# Fitting a minibinder to a virion structural protein

The surface this binder covers is a patchwork of loops, strands and a short stretch of helix, with hydrophobic side chains scattered among polar and charged ones. It belongs to a virion structural protein, or possibly one domain of it. All structures and outcomes here are a model's predictions, plausible but untested by experiment.

Target: MTTIYNATPHQINFFPKEDVQFDVTQRKFIAAVGATPIYTIEKGTPVNCKTANAPTPVIENCPVSVVGAVQFVSYDPLPEGYDIYIVSNLYRSAVQALGGDTSKLATVTDTVYSAGDVKPCGCLALAVG

Starting binder, with 66 residues and three helices: QRYPFDFWDLSALTNDEELYEEAEREFYEELRKAFKAYKSGEITFEEYDEIYQQLLLSIMRRLQNQ

The two are predicted to dock like this:
Amino acid sequence: MTTIYNATPHQINFFPKEDVQFDVTQRKFIAAVGATPIYTIEKGTPVNCKTANAPTPVIENCPVSVVGAVQFVSYDPLPEGYDIYIVSNLYRSAVQALGGDTSKLATVTDTVYSAGDVKPCGCLALAVG
Amino acid sequence: QRYPFDFWDLSALTNDEELYEEAEREFYEELRKAFKAYKSGEITFEEYDEIYQQLLLSIMRRLQNQ
């Protein structure tokens, strides 16, 4: 049995495609009224990353304020012993940018919403790698 | 210019639950106003999406400074 660790502060609910419809007005997947997740992965201890501005470049005669671009600085270590780790897209980007291994990292994809809500309530799948 | 992140993903920038929850309330409060304007025909979907992206950027900057 594949082991999955949820390293986000969010419970992750999975819906089958048959219980959702794509709402063209909102351009979102909407769960049917009364639909329940077919699988749920409870949160574990979340992992974070840090960002900082790159050094401010020297630009002569610039008529506007300038700052360095935002860059990733670090990311928290994951617990060992799992096959797949659910992380935020931001954390995955930090790992990738800093040369880490993303092969076991998963992010949620095809976000699902309850009708009339702008907050997510689940997803259709995990994107691994 | 779209960011490949949703508000949900910004939790990775802070361990401060109170700061994150406040940011979440503000984000969704403003997003609901924008969605209402979109549904009423006041703004287009593209304008709604731009508001979403600007709200996301604003929150990201706030969380980065902590």

Each design modifies the current lead, the best binder so far. Swaps carry forward only when they produce a new lead.

## Design 1

Tyr28 to Met changes a helix 2 residue lying against the target's Val118, Lys119 and Pro120, while Phe45 to Leu changes helix 3's contact with target Gln26. My read on the prediction: probably a loss in affinity. No reliable complex emerges, so either missing ring could be responsible.

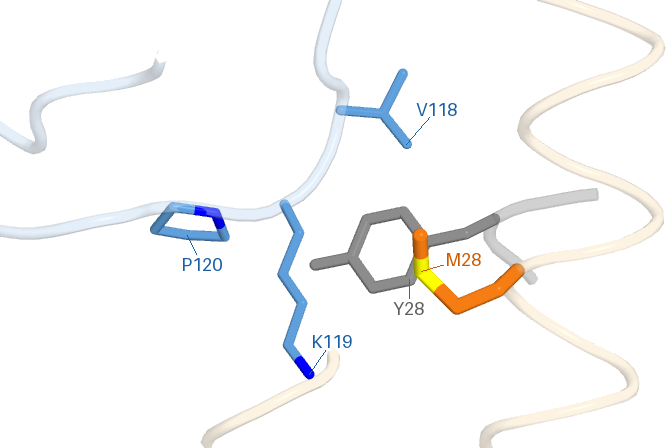
Tyr28 to Met, with the old side chain gray, the new one orange, and target Val118, Lys119 and Pro120 blue. Throughout, dashed lines are the polar contacts of just the one model drawn; the text goes by what most predictions agree on, which may be fewer bonds.

## Design 2

Arg32 to Ile replaces a helix 2 residue that grazes target Asp117, Val118 and Lys119. The modelled variant looks neither better nor worse than the current lead. Ile32 settles against Val118, perhaps offsetting a lost hydrogen bond from the binder's Thr14 backbone to target Asn48.

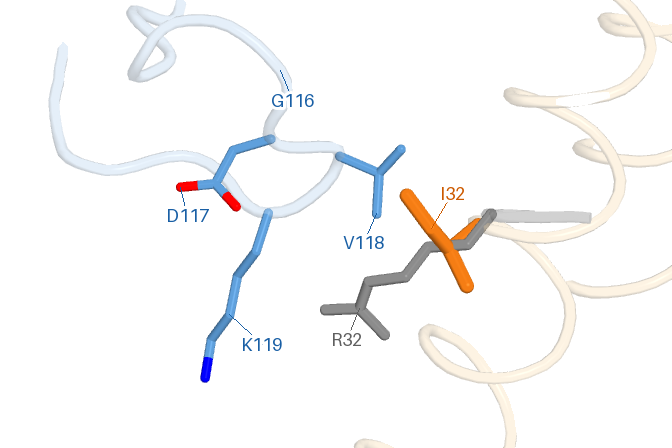
Arg32 to Ile beside target Asp117, Val118 and Lys119.

## Design 3

Helix 1 takes Leu10 to Ile and Ser11 to Leu. Leu10 has no consistent target contact, and Ser11 rests on target Pro9. Evaluated together, the swaps hurt predicted binding. Ile10 brushes target Leu90 and Leu11 reaches Pro9 and His10, but binder Asp9 leaves target Ser88. The added bulk may nudge the helix.

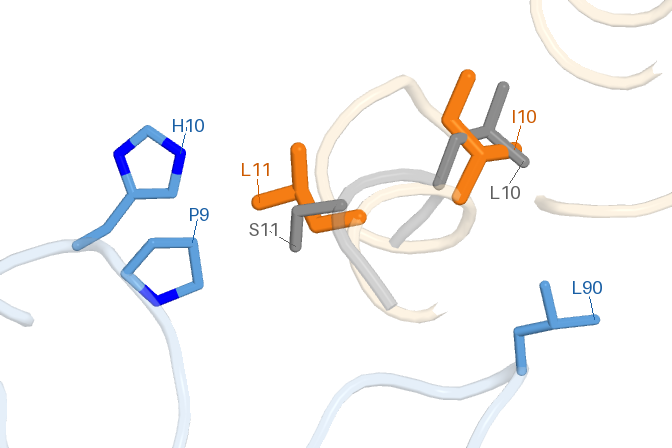
Ser11 to Leu and Leu10 to Ile near target Pro9, His10 and Leu90.

## Design 4

Trp8 to Met removes a helix 1 ring touching target His10, Ile12 and Val108, and Phe45 to Gln removes one touching Gln26. The pair is expected to raise affinity, and this becomes the current lead. Met8 retains His10 and Val108, while Gln45 skims target Thr25. Flexible methionine may fit more easily, though either swap could explain the gain.

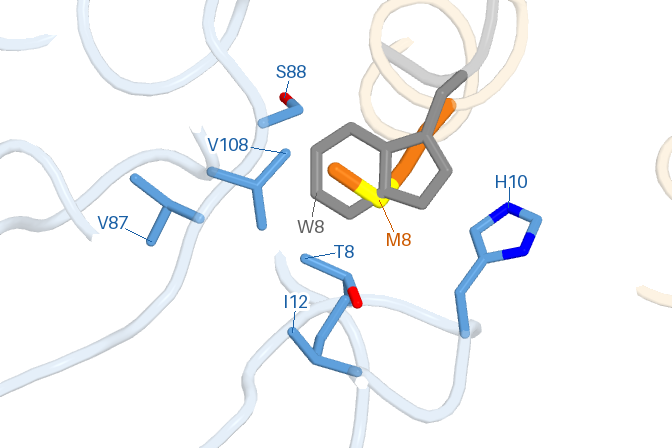
Trp8 to Met among target His10, Ile12 and Val108.

## Design 5

This design combines Ala12 to Leu, Leu31 to Phe and Gln64 to Val, one per helix. Ala12 nestles against target Asn48, Leu90 and Tyr91, sharing a backbone hydrogen bond with Cys49. Leu31 touches target Val118, and Gln64 hydrogen-bonds to target Thr51. The predicted consequence: greatly weakened binding. The model cannot place the binder reliably, possibly because larger side chains crowd the interface.

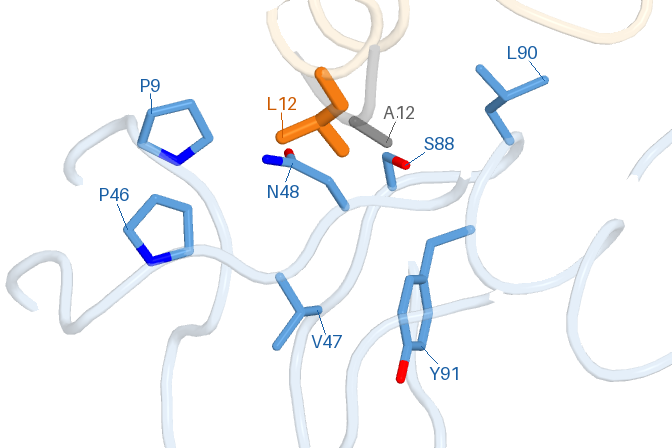
Ala12 to Leu near target Asn48, Leu90 and Tyr91.

## Design 6

Asp9 to Tyr replaces helix 1's hydrogen-bonding partner for target Asn89, and Ala12 to Asp puts a charge beside target Cys49. If both are introduced, binding is predicted to weaken sharply. No dependable arrangement appears. Losing polar contacts and burying a charge are both plausible costs.

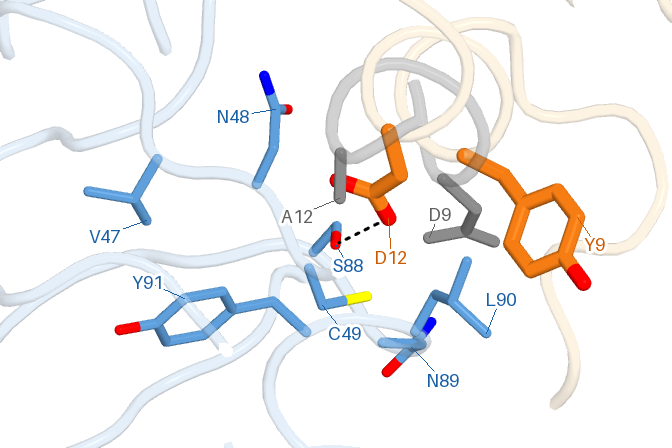
Ala12 to Asp and Asp9 to Tyr near target Cys49 and Asn89.

## Design 7

Tyr28 to Trp enlarges the ring on target Val118, Lys119 and Pro120. My read: probably a large loss in modelled affinity. Tryptophan keeps those neighbors, but binder Ala12 loses target Asn48 and Tyr91, and binder Gln64 loses Thr51. The bigger ring may tilt the whole binder.

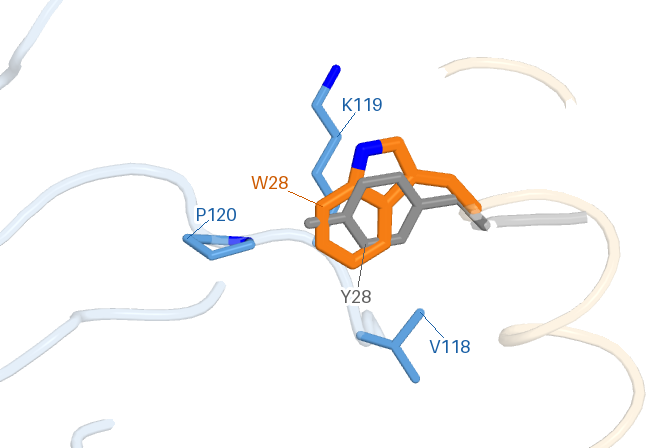
Tyr28 to Trp against target Val118, Lys119 and Pro120.

## Design 8

Tyr28 to Phe removes that same ring's hydroxyl, while Phe35 to Asp replaces a helix 2 ring covering target Gln26, Gly116 and Val118. The computed variant looks like a worse binder than the current lead. Phe28 keeps its partners, Asp35 keeps only Val118, and binder Asp9 loses a hydrogen bond to target Asn89. Aspartate probably covers this patch poorly, though the hydroxyl may also matter.

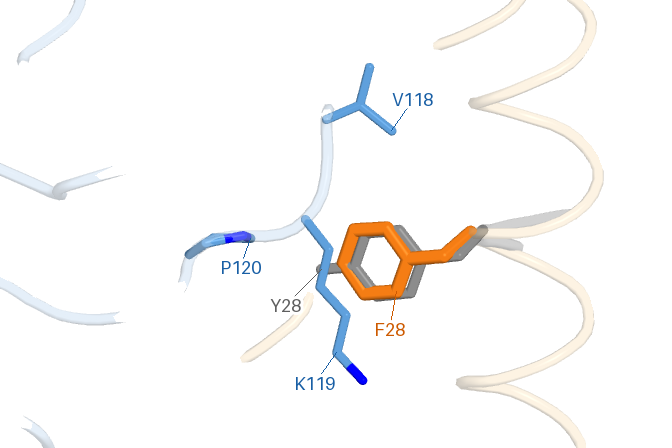
Tyr28 to Phe against target Val118, Lys119 and Pro120.

## Design 9

Helix 3 takes Tyr52 to Lys and Gln64 to Arg. Tyr52 has no regular partner, while Gln64 bonds to target Thr51. On evaluation, the pair helps predicted binding, making this the current lead.

Lys52 grazes target Tyr113, and Arg64 lies on target Val70. Binder Asp6 gains a hydrogen bond to Tyr113, and binder Tyr38 meets target Gln26. Arginine's long stem may supply useful packing, but its contribution is not isolated.

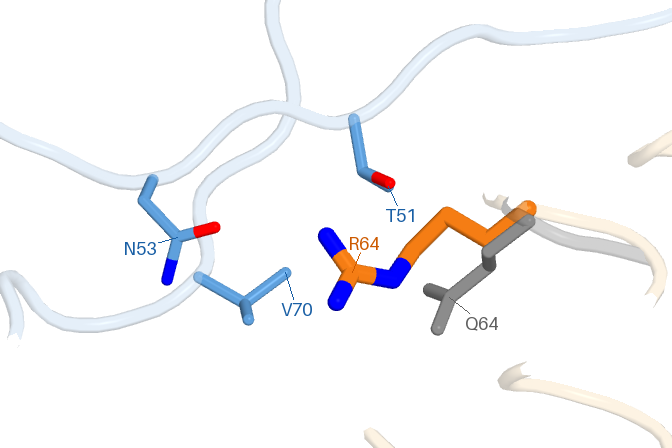
Gln64 to Arg near target Thr51, Asn53 and Val70.

## Design 10

Asp6 to Thr changes the loop residue bonded to target Tyr113, and Leu31 to Val shortens a side chain on target Val118. These swaps are expected to lower affinity. Val31 still reaches Val118, but Thr6 disengages. A new hydrogen bond from binder Asn15 to target Asn48 apparently cannot compensate.

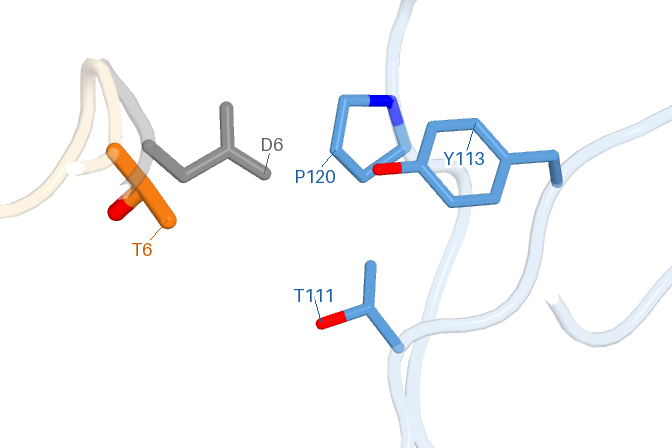
Asp6 to Thr near target Thr111, Tyr113 and Pro120.

## Design 11

Helix 2 takes Arg32 to Phe and Lys39 to Leu. Arg32 now forms a salt bridge with target Asp117 and touches Val118, while Lys39 makes no lasting contact. The computed consequence: much weaker binding. No trustworthy complex results, perhaps because phenylalanine cannot replace the charge pairing.

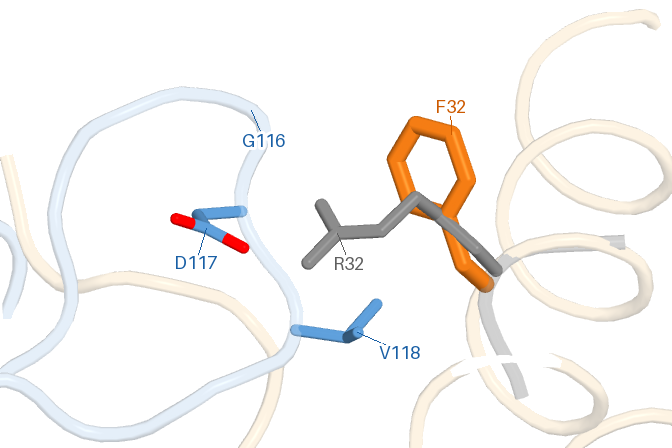
Arg32 to Phe, overlaid on the earlier design's pose, near target Asp117 and Val118.

## Design 12

Arg32 to Trp changes that same partner of target Asp117, this time alone. If it goes in, binding is predicted to weaken severely. The model finds no convincing placement. Since isoleucine is tolerated in design 2, before the salt bridge appears, both aromatic bulk and lost charge may matter.

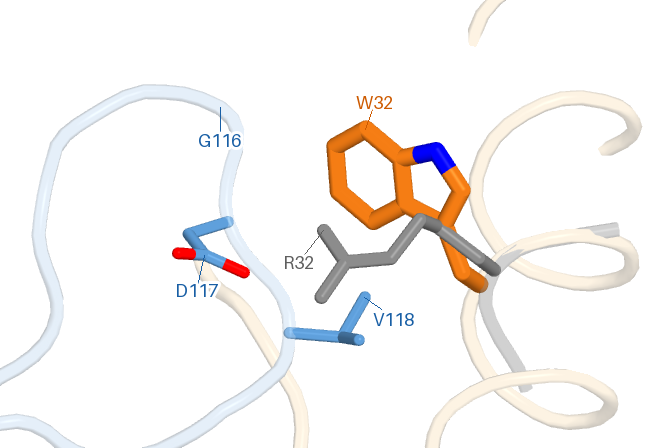
Arg32 to Trp, overlaid on the earlier design's pose, near target Asp117 and Val118.

## Design 13

Phe5 to Tyr in the opening loop joins Ile59 to Ala and Met60 to Phe in helix 3. None of the old residues consistently touches the target. My read: probably a gain in predicted affinity, and this becomes the current lead.

Tyr5 lies against target Asn89, Leu90 and Ser93, hydrogen-bonding to the serine. Phe60 covers target Val70 and Leu90, while Ala59 stays uninvolved. Binder Asp9 and Asn15 gain hydrogen bonds to target Ser88 and Asn48, respectively. Both rings plausibly help by widening the interface.

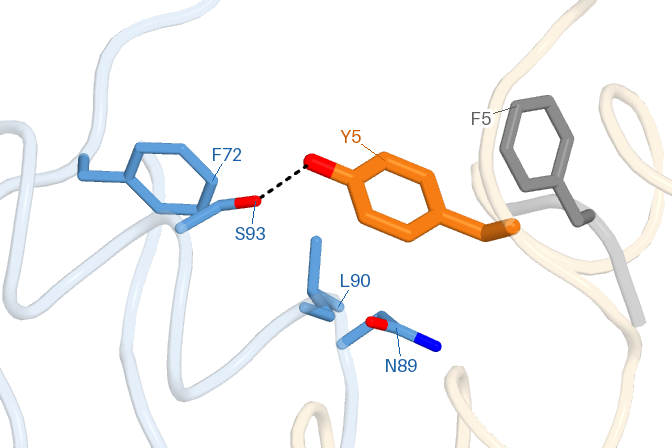
Phe5 to Tyr beside target Asn89, Leu90 and Ser93.

## Design 14

Ser11 to Ala removes a hydroxyl beside target Pro9. In the model, this variant looks worse than the current lead. Ala11 still touches Pro9, but despite gains elsewhere, binder Tyr5 loses target Asn89, Leu90 and its bond to Ser93. Serine may help position the binder's opening stretch.

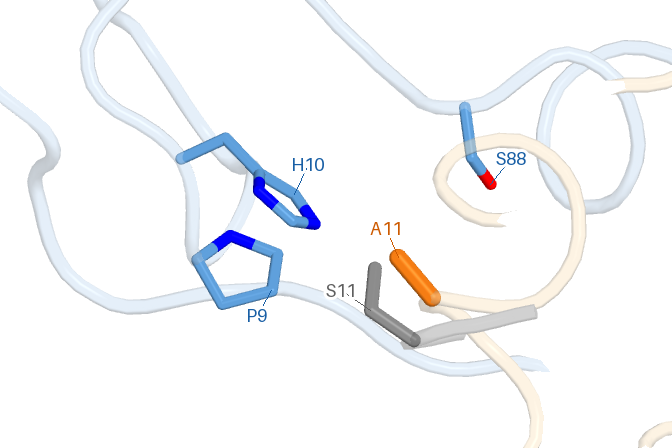
Ser11 to Ala near target Pro9, His10 and Ser88.

## Design 15

Met8 to Phe alters the contact with target His10, and Arg32 to Tyr replaces the salt bridge to target Asp117. Assessed together, they badly hurt computed binding. Phe8 only skims His10, while Tyr32 hydrogen-bonds to Asp117 and touches Val118. Binder Tyr5 suffers the same losses as in design 14, suggesting that the rigid rings shift the fit.

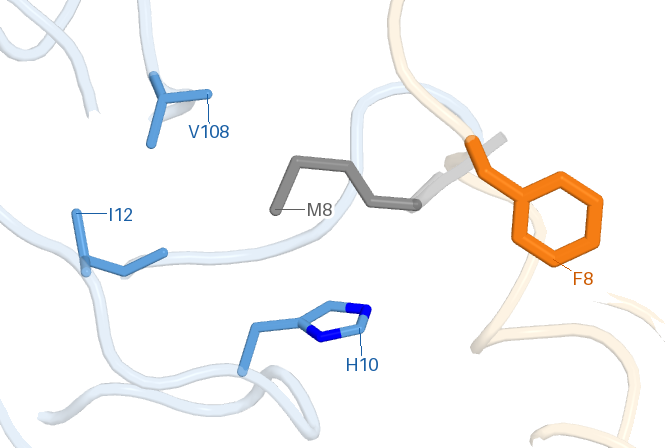
Met8 to Phe among target His10, Ile12 and Val108.

## Design 16

Ala12 to Gln enlarges the residue paired with target Cys49, and Lys52 to Glu reverses a charge near target Tyr113. The swaps are expected to lower affinity substantially. Gln12 keeps the backbone bond and adds hydrogen bonds to target Ala7, Val47 and Ser88, while Glu52 disengages. These contacts don't explain so large a loss.

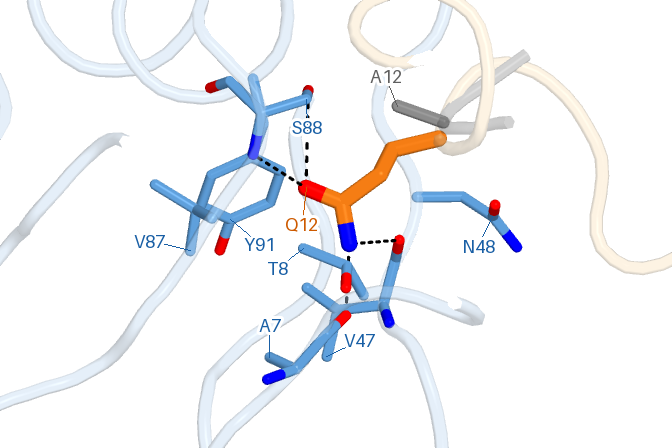
Ala12 to Gln among target Ala7, Val47, Ser88 and Tyr91.

## Design 17

Glu42 to Lys reverses a charge in a binder loop away from the target. The predicted consequence: preserved binding, with no change of lead. Lys42 also stays clear, which probably explains the tolerance, although binder Thr14 loses its bond to target Asn48.

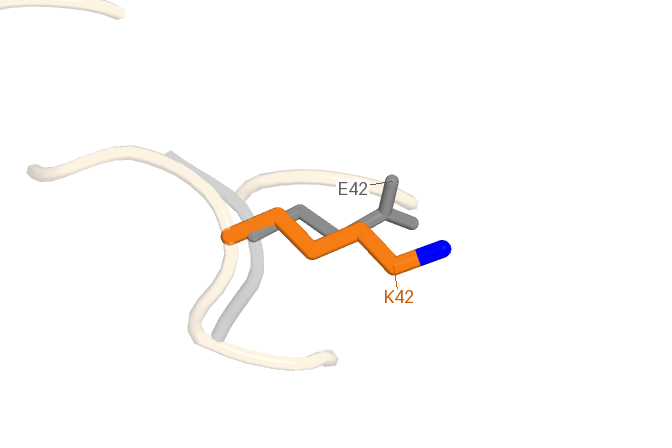
Glu42 to Lys, with no target residue close enough to draw.

## Design 18

Ala12 to Leu and Leu31 to Phe revisit the contacts with target Cys49 and Val118, leaving binder position 64 alone. If both are made, modelled binding weakens drastically. Again no reliable complex forms. Crowding at position 12 would fit every replacement tried there, but each comes with other swaps.

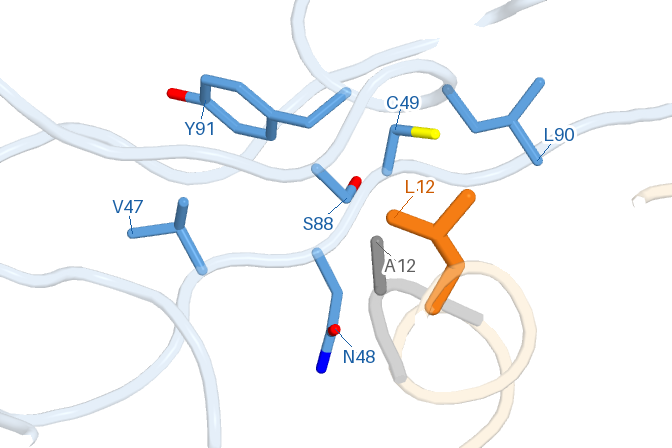
Ala12 to Leu near target Asn48, Cys49 and Tyr91.

## Design 19

Tyr3 to Phe removes a hydroxyl from an opening-loop residue with no persistent target contact. My read: probably a gain in computed affinity, and this becomes the current lead. Phe3 also stays off the target. Binder Phe35 picks up target Gln26 while binder Phe60 loses Leu90, leaving the gain without a clear explanation.

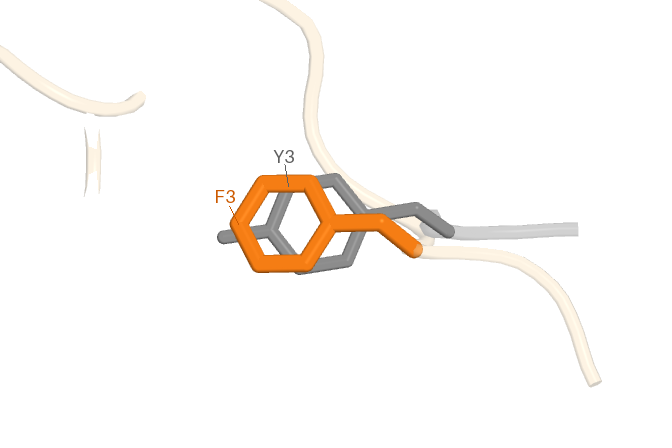
Tyr3 to Phe, with no target residue near enough to show.

## What this target wants

Design 19 is the best overall, predicted to bind far better than the start. It carries Tyr3 to Phe, Phe5 to Tyr, Trp8 to Met, Phe45 to Gln, Tyr52 to Lys, Ile59 to Ala, Met60 to Phe and Gln64 to Arg.

Final binder: QRFPYDFMDLSALTNDEELYEEAEREFYEELRKAFKAYKSGEITQEEYDEIKQQLLLSAFRRLRNQ

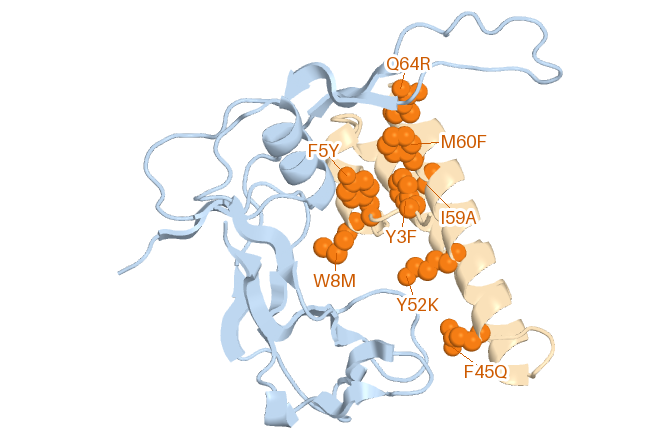
The final complex, with the target pale blue, the binder pale orange and side chains changed from the start as orange spheres.

Around helix 1, the predictions favor compact residues: Asp9 bonding to target Ser88 and Asn89, Ser11 against target Pro9, and Ala12 pairing backbones with target Cys49. Beside them, flexible Met8 meets target His10, and Tyr5 offers a ring and hydroxyl to the target helix around Ser93.

On helix 2, they favor surrounding target Val118 with the hydrophobic surfaces of Tyr28, Leu31 and Phe35, flanked by salt bridges from Glu24 to target Lys119 and Arg32 to target Asp117. On helix 3, aromatic Phe60 and long Arg64 cover target Val70, with the arginine also bonding to Thr51 and Asn53.

The clearest things to avoid are tryptophan at binder positions 28 and 32 and alanine at 11, each tested alone. Combined swaps also argue, less directly, against enlarging Ala12, replacing Asp9, putting other rings at 32 or placing an acid at 35. The predictions favor side chains that preserve the fit of the whole interface, since added local contacts often come with losses elsewhere.